User: The target is a mannose-6-phosphate isomerase-like protein of the cupin superfamily, from Actinomycetota.

Target sequence: MNQNVVSDSADVYPAKFVSKPWGREMIFAEIDDLYVGKVLYVNAGESLSLQLHNEKTETICVVAGRGRLEFGSDPDALEGAAFGPGDVVHLPAGVLHRLSAEENLVVAEVSTAFSGWRDDVVRVDDRYGRSGTTAP

Starting antibody Fv: VH: QVQLQQSGPELVKPGASVKISCKASGYTFTDYYMNWVKQRPGQGLEWIGRINPDTGYTNYSEKFKGKATLTADKSSSTAYMHLSSLTSVDSAVYFCARQGSESVETQVMDYWGQGTSVTVSS VL: DILLTQSPAILSVSPGERVSLSCRASQSVLGVLHWYQQRTNGSPRPLIKYRSTLESGIPSRFSGSGSGTDFTLNINSVESEDIADYFCQQMLQLPYTFGAGTKLELK

Here is the predicted structure of the unmutated complex.
């Protein structure tokens, strides 16, 4: 059974926001078994953890700002590229990646919504080092 | 102060079931996975499974599918593990251990309960 | 499943000695390798996360290193309070797995 964000008819509603150590994300689509859609707002000077997904695949595109994307299969030998408006990258399952913002960065993300997608992240470092706390 | 307080020791007969509780305090319960780990005397640690208390989503080690059932009660900040059809190999100490979820970046099992001893006597 | 092999199984030491405990994974864990200490009748506690990051409150005599499949926990100068079992753990993928442990005992 498909679980849509909305009712069986078209309607307009506010998106869902989630606070992160590096900024925040806006979730605008959560269609189980189909797709997830998000916008990431990454504050200048912040970065996401180096991470991978075991099953999720995703595609990300810079909408505004400037940053850097590191990626690869070996955490000790990552490739890197400048990542600016209109740049797109597809990240298959198992590919390490880290997004860093040089300016306030706005990134659109779409990804697969398999069962368990909300829990499918493996962080291979812990930039913010939080233990025993909750943080907005 | 983060604490995980587990229910007391269980002595049961073969074929019985037990339900072990793990009451969390000192943190936001729904921001962390709860893991369960088995330790038999003189043996290492075995991961049983984990639950996302916010969503109820579970993952189990294949070895424990059908043996263990994980649940969580948000209102009491308590995780539960139900073990069914107990035999002597199920005699062990069982730990709960928290792990940061998507909203918390730490992935280590940073706080552990005191352990619950389950003894299955023939 | 990722198998973690710890060696030695038992290590007898005197206070002040430097010791090294080994953990080898059956495949790369990409540095998602943690170390835990468990004293007799106690619960495991984390010592080192992500192969080399010391947990808060853990004495600096503990350190970790390694990459890929080979990891080491070092205790620079063993103290009597360090007598315990030590476990490595991978959390790269489910199921999470532990090594069988190294028992550190006083000679």
């Amino acid at each position: 059974m498909n679980q849509n964000v909305v009712s069986d008819s078209a309607d307009v509603y506010p998106a869902k926001f989630v606070s992160k150590p590096w900024g925040r994300e806006m979730i605008f689509a959560e269609i189980d078994d189909l797709y997830v859609g998000k916008v990431l707002y990454v504050n200048a000077g912040e970065s996401l953890s180096l991470q991978l997904h075991n099953e999720k695949t995703e595609t990300i595109c810079v909408v505004a700002g400037r940053g850097r994307l590191e990626f690869g299969s070996d955490p000790d030998a990552l490739e890197g590229a400048a990542f600016g408006p209109g740049d797109v990258v597809h990240l298959p399952a198992g590919v390490l990646h880290r997004l860093s913002a040089e300016e306030n960065l706005v990134v659109a993300e779409v990804s697969t919504a398999f069962s368990g997608w909300r829990d499918d992240v493996v962080r291979v470092d812990d930039r913010y080092g939080r233990s025993g706390t909750t943080a907005p | 102060q983060v604490q995980l307080q587990q229910s007391g020791p269980e002595l049961v007969k073969p074929g019985a079931s037990v339900k072990i509780s793990c009451k969390a305090s000192g943190y936001t319960f729904t921001d962390y996975y709860m893991n369960w780990v088995k330790q038999r005397p003189g043996q290492g640690l075995e991961w049983i499974g984990r639950i996302n208390p916010d969503t109820g989503y579970t993952n189990y080690s294949e070895k424990f599918k059908g043996k263990a059932t994980l649940t969580a009660d948000k209102s009491s900040s308590t995780a539960y593990m139900h073990l069914s059809s107990l035999t002597s190999v199920d005699s062990a100490v069982y730990f709960c251990a928290r792990q940061g979820s998507e909203s918390v970046e730490t992935q280590v099992m940073d706080y552990w309960g005191q352990g619950t001893s389950v003894t299955v006597s023939s | 499943d990722i198998l973690l092999t710890q060696s030695p199984a038992i290590l007898s030491v005197s206070p002040g000695e430097r010791v090294s405990l080994s953990c080898r994974a059956s495949q790369s864990v990409l540095g998602v390798l943690h170390w835990y200490q468990q004293r007799t009748n106690g619960s495991p506690r984390p010592l080192i996360k992500y192969r080399s990051t010391l947990e808060s409150g853990i004495p600096s005599r503990f350190s970790g290193s390694g990459s890929g499949t080979d990891f080491t926990l070092n205790i620079n100068s063993v103290e009597s309070e360090d007598i315990a079992d030590y476990f490595c753990q991978q959390m790269l993928q489910l199921p999470y797995t532990f090594g069988a442990g190294t028992k550190l005992e006083l000679k």

Where does the antibody sit?

Expert: Mostly on loops, where charged target residues, including K20, D76, R123 and D126, mix with nonpolar L52, P75, V122 and V124. A target helix contributes D119. Numbering is sequential along each chain, not by an antibody scheme. All structures and outcomes here are model predictions, and experiments might show something different.

User: What does heavy-chain E105Y do?

Expert: This CDR-H3 glutamate lies against target P21 and R123, hydrogen-bonds to S49 and forms a salt bridge with R123. The swap ranks far worse than the start, so glutamate stays. The variant cannot be placed reliably on the target, perhaps because a bulky, neutral ring cannot replace the charge pairing.

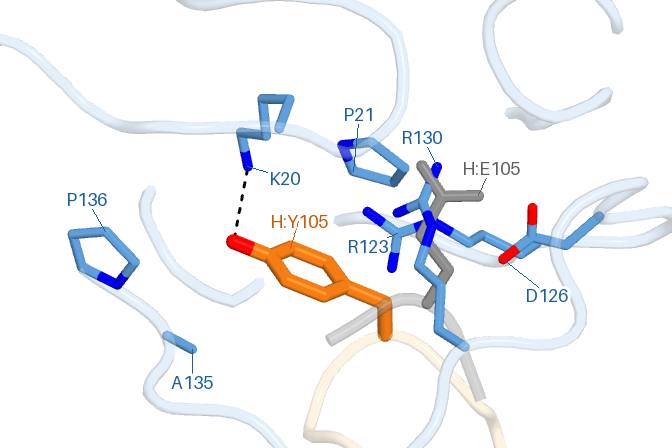
Heavy-chain E105Y is shown with the old side chain gray, the new one orange and target residues, including P21 and R123, blue. These views use one predicted model apiece and draw its polar contacts as dashes; the text counts only contacts that most of the models share.

User: And light-chain G31S?

Expert: The CDR-L1 glycine has no consistent target contact. Serine gives a better predicted binder, which becomes the best design so far. It hydrogen-bonds to the backbone of target V124, probably adding an anchor with little extra bulk.

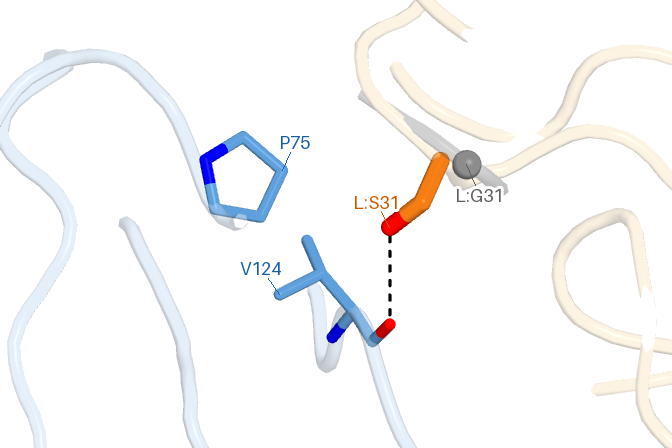
Light-chain G31S appears with target P75 and V124.

User: With serine in place, what about heavy-chain N52H?

Expert: The asparagine, in CDR-H2, hydrogen-bonds to target D119. Histidine is expected to reduce affinity greatly and is dropped. No dependable binding arrangement emerges; the larger ring may be unable to meet the aspartate at the same distance and angle.

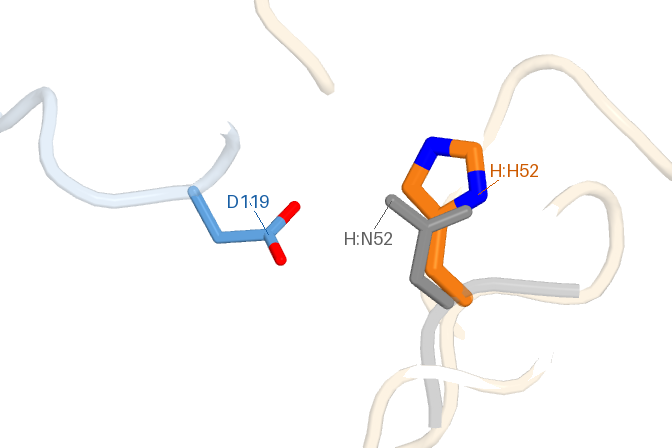
Heavy-chain N52H is overlaid on the earlier design's pose, with target D119.

User: How do heavy-chain R50L and V104P fare together?

Expert: R50 in CDR-H2 only grazes target D119, while V104 in CDR-H3 makes a backbone hydrogen bond to target R123. The pair is far inferior by the score and is discarded. Its placement is uncertain. Proline lacks a backbone NH and could distort the loop, but the two effects cannot be separated.

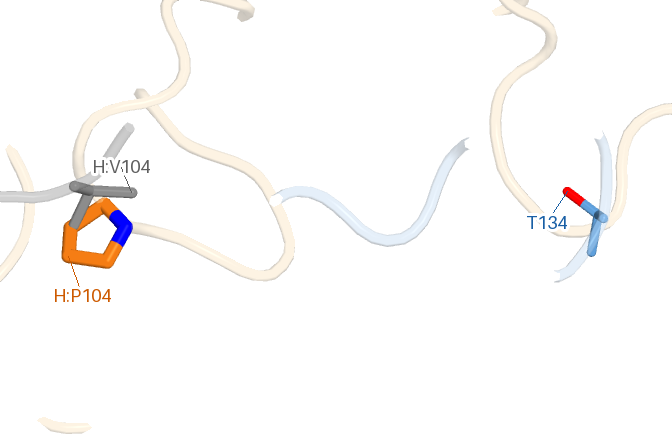
Heavy-chain V104P is drawn with target T134.

User: What happens with light-chain R51M?

Expert: This CDR-L2 arginine forms a salt bridge with target D76. The step ranks worse, so arginine remains. Methionine finds no lasting partner, suggesting that the charge pair matters. Heavy-chain E102 also loses its backbone hydrogen bond to target K20, and light-chain L30 its packing against target P75.

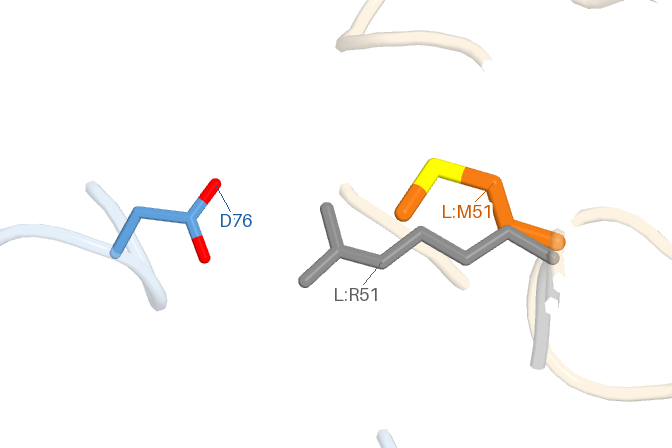
Light-chain R51M is shown with target D76.

User: What about light-chain Y50W with R51K?

Expert: In CDR-L2, Y50 lies along target R123, V124, D125 and D126, while R51 pairs with target D76. The result is a much poorer predicted binder, and neither swap is kept. The complex has no trustworthy geometry. Aromatic character and charge both survive, so shape or reach may matter at either position.

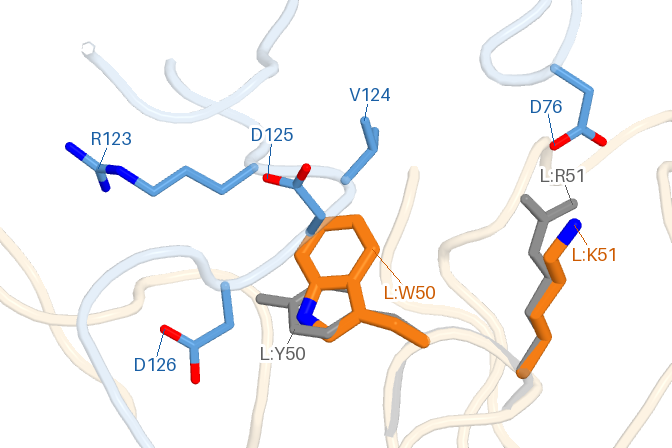
Light-chain Y50W and R51K are overlaid on the earlier design's pose, with target D76 and R123 through D126.

User: And light-chain Y50A with M91S?

Expert: Y50 covers that same target stretch, and M91 in CDR-L3 just brushes target V122. This step ranks far worse than the best design so far and is set aside. How the variant would dock is unclear. Losing the broad tyrosine surface is a plausible cause, though M91S may contribute.

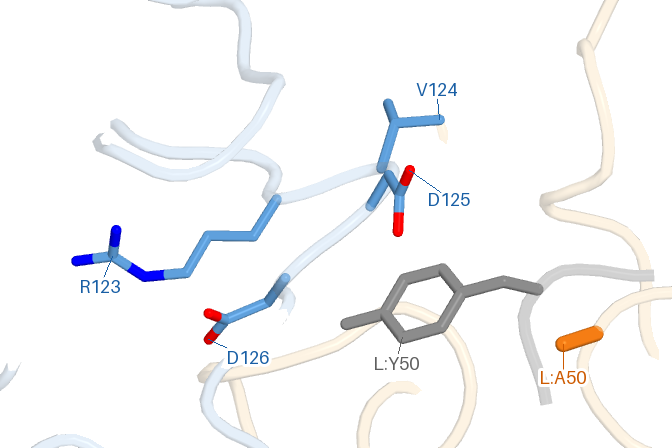
Light-chain Y50A appears with target R123 through D126.

User: What does light-chain L92F change?

Expert: The CDR-L3 leucine rests against target L52 and makes a backbone hydrogen bond to target N54. Phenylalanine is expected to reduce affinity, so leucine stays. The ring still meets target L52, but the N54 bond disappears and the antibody shifts, possibly to accommodate the bulk. New hydrogen bonds from heavy-chain E105 to target W22 and R123 apparently do not compensate.

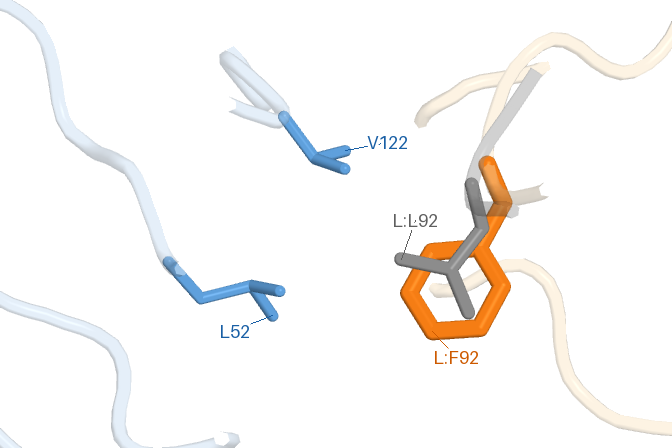
Light-chain L92F is drawn with target L52 and V122.

User: How about heavy-chain E105M with light-chain Q93T?

Expert: Here the glutamate bonds to target S49, pairs with R123 and lies against R123 and Y128. The CDR-L3 glutamine hardly reaches target N54. By the score the variant is far inferior, and it is dropped. No reliable complex is predicted. Losing the carboxylate would fit the E105Y result, although this step does not isolate it.

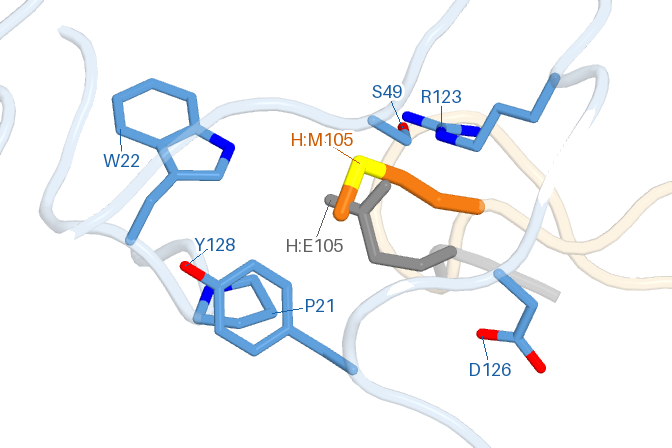
Heavy-chain E105M is overlaid on the earlier design's pose, with target residues including S49, R123 and Y128.

User: And heavy-chain Q107Y?

Expert: This CDR-H3 glutamine hydrogen-bonds to the backbone of target V121 and R123 and leans on R123. Tyrosine makes a poorer predicted binder and is not kept. The packing survives, but those bonds go, probably because a phenol cannot mimic the amide. The antibody moves: heavy-chain R50 gains a hydrogen bond to the target D119 backbone, and heavy-chain E105 stops packing against target R123.

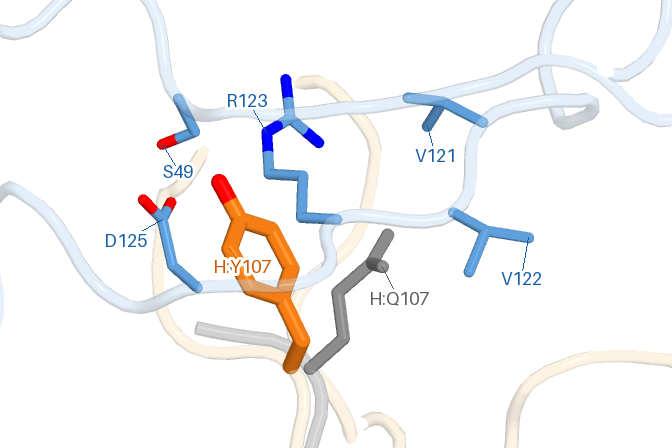
Heavy-chain Q107Y is shown with target residues including V121, V122 and R123.

User: What happens with heavy-chain Y33L?

Expert: The CDR-H1 tyrosine sits against target D119 and hydrogen-bonds to it. Leucine is expected to enhance affinity and joins the best design so far. It keeps the packing without the bond, while heavy-chain N52, Y57 and E102 gain packing against target D119, S115 and V121, respectively. The hydroxyl seems dispensable, and its neighbors may settle more closely without it.

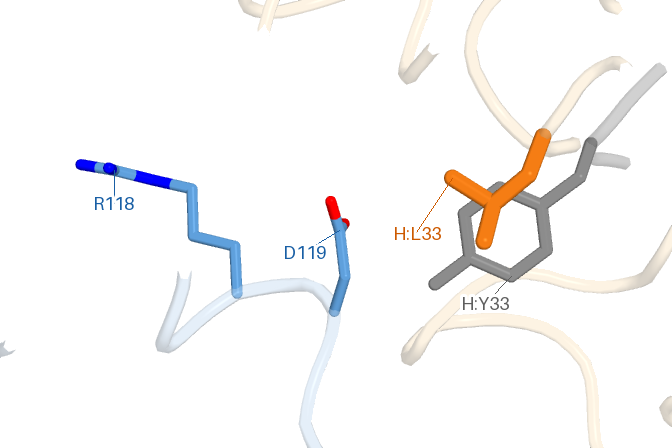
Heavy-chain Y33L appears with target R118 and D119.

User: From there, what about heavy-chain E105W with light-chain E55Q?

Expert: Heavy-chain E105 engages target P21, S49 and R123, whereas E55 in CDR-L2 has no persistent contact. The pair ranks far worse, and both glutamates remain. Tryptophan spreads over target P21, W22, S49, R123 and Y128 without the hydrogen bond or salt bridge, and light-chain Q55 stays unengaged.

Light-chain Y50 gains a hydrogen bond to the target R123 backbone but loses packing against D126. Heavy-chain E102 and light-chain L30 lose theirs against target V121 and P75. Extra surface seems a poor substitute for the carboxylate, though E55Q could share responsibility.

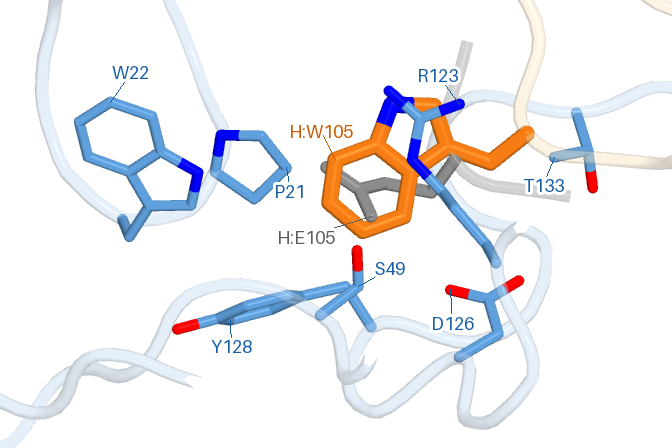
Heavy-chain E105W is drawn with target residues including P21, W22, S49, R123 and Y128.

User: How do light-chain L30V and R51H do?

Expert: L30 in CDR-L1 nestles against target P75 and L96, and R51 pairs with target D76. The combination is inferior by the score and is left behind. Valine reaches only P75, and histidine holds no stable contact. Shorter nonpolar reach, the missing salt bridge or both could explain it.

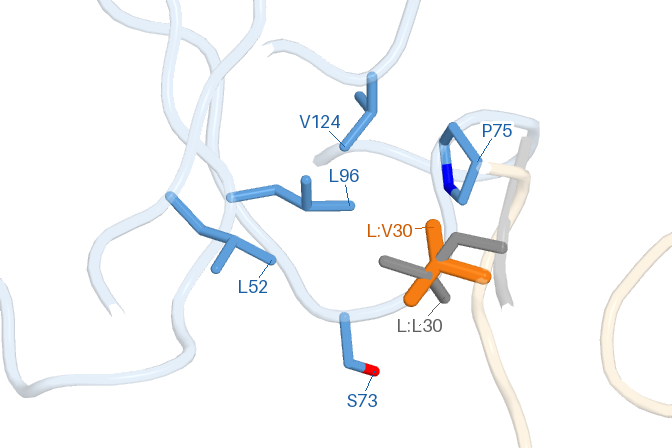
Light-chain L30V is shown with target residues including P75 and L96.

User: And light-chain K49Y?

Expert: This framework lysine forms a salt bridge with target D126. The swap is expected to reduce affinity, so lysine stays. Tyrosine only skims D126, which suggests that positive charge is useful here.

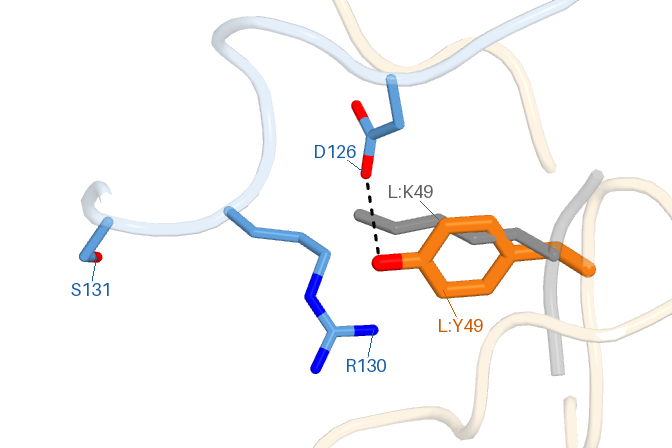
Light-chain K49Y appears with target D126, R130 and S131.

User: What about heavy-chain L33F with light-chain M91L?

Expert: The leucine rests on target D119, and the methionine lightly touches target V122. Together the swaps rank better, and both are carried forward. Each new residue keeps its predecessor's contact, and heavy-chain Y57 gains a hydrogen bond to target S115. That bond may help, but the contacts explain little else, and neither swap can take the credit alone.

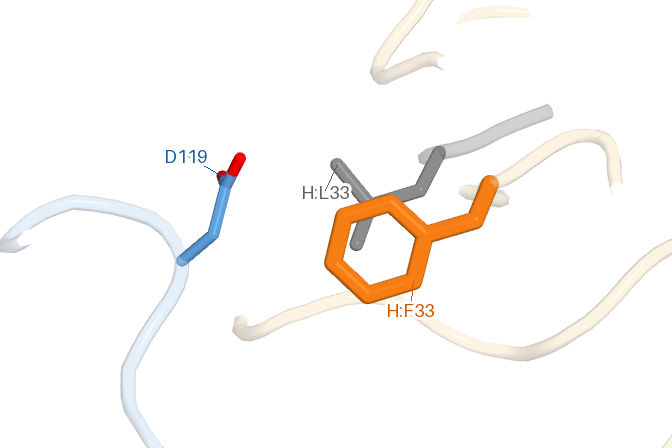
Heavy-chain L33F is drawn with target D119.

User: Which design is best overall?

Expert: The one carrying heavy-chain Y33F with light-chain G31S and M91L. It ranks far better than the start, and its interface is predicted with confidence.

Final sequences: VH: QVQLQQSGPELVKPGASVKISCKASGYTFTDYFMNWVKQRPGQGLEWIGRINPDTGYTNYSEKFKGKATLTADKSSSTAYMHLSSLTSVDSAVYFCARQGSESVETQVMDYWGQGTSVTVSS VL: DILLTQSPAILSVSPGERVSLSCRASQSVLSVLHWYQQRTNGSPRPLIKYRSTLESGIPSRFSGSGSGTDFTLNINSVESEDIADYFCQQLLQLPYTFGAGTKLELK

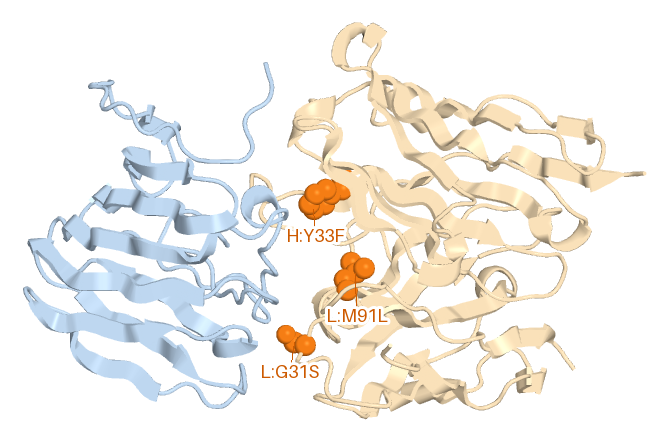
The whole final complex shows the target in pale blue, the antibody in pale orange and side chains that differ from the start as orange spheres.

User: What does this target want from a binder?

Expert: The predictions favor precise polar contacts surrounded by fitted packing. Heavy-chain CDR-H3 holds the region around target R123, with glutamate at 102 pairing with target K20, glutamate at 105 bonding to target S49, a backbone bond from V104, and the Q107 amide meeting the target backbone. Near target D119, they favor heavy-chain asparagine at 52 and a nonpolar leucine or phenylalanine at 33, with Y57 covering target S115 and G116.

On the light-chain side, L30, V32, Y50 and L92 supply packing, and R51 pairs with target D76. Light-chain serine at 31 and lysine at 49 are also favored, although their earlier bonds are not among the final model's main contacts.

The predictions argue against removing these charge pairs, or putting bulky rings at heavy-chain 52, 105 and 107 or light-chain 92. Replacing light-chain Y50 or placing proline at heavy-chain 104 also looks risky, though that evidence comes only from paired swaps.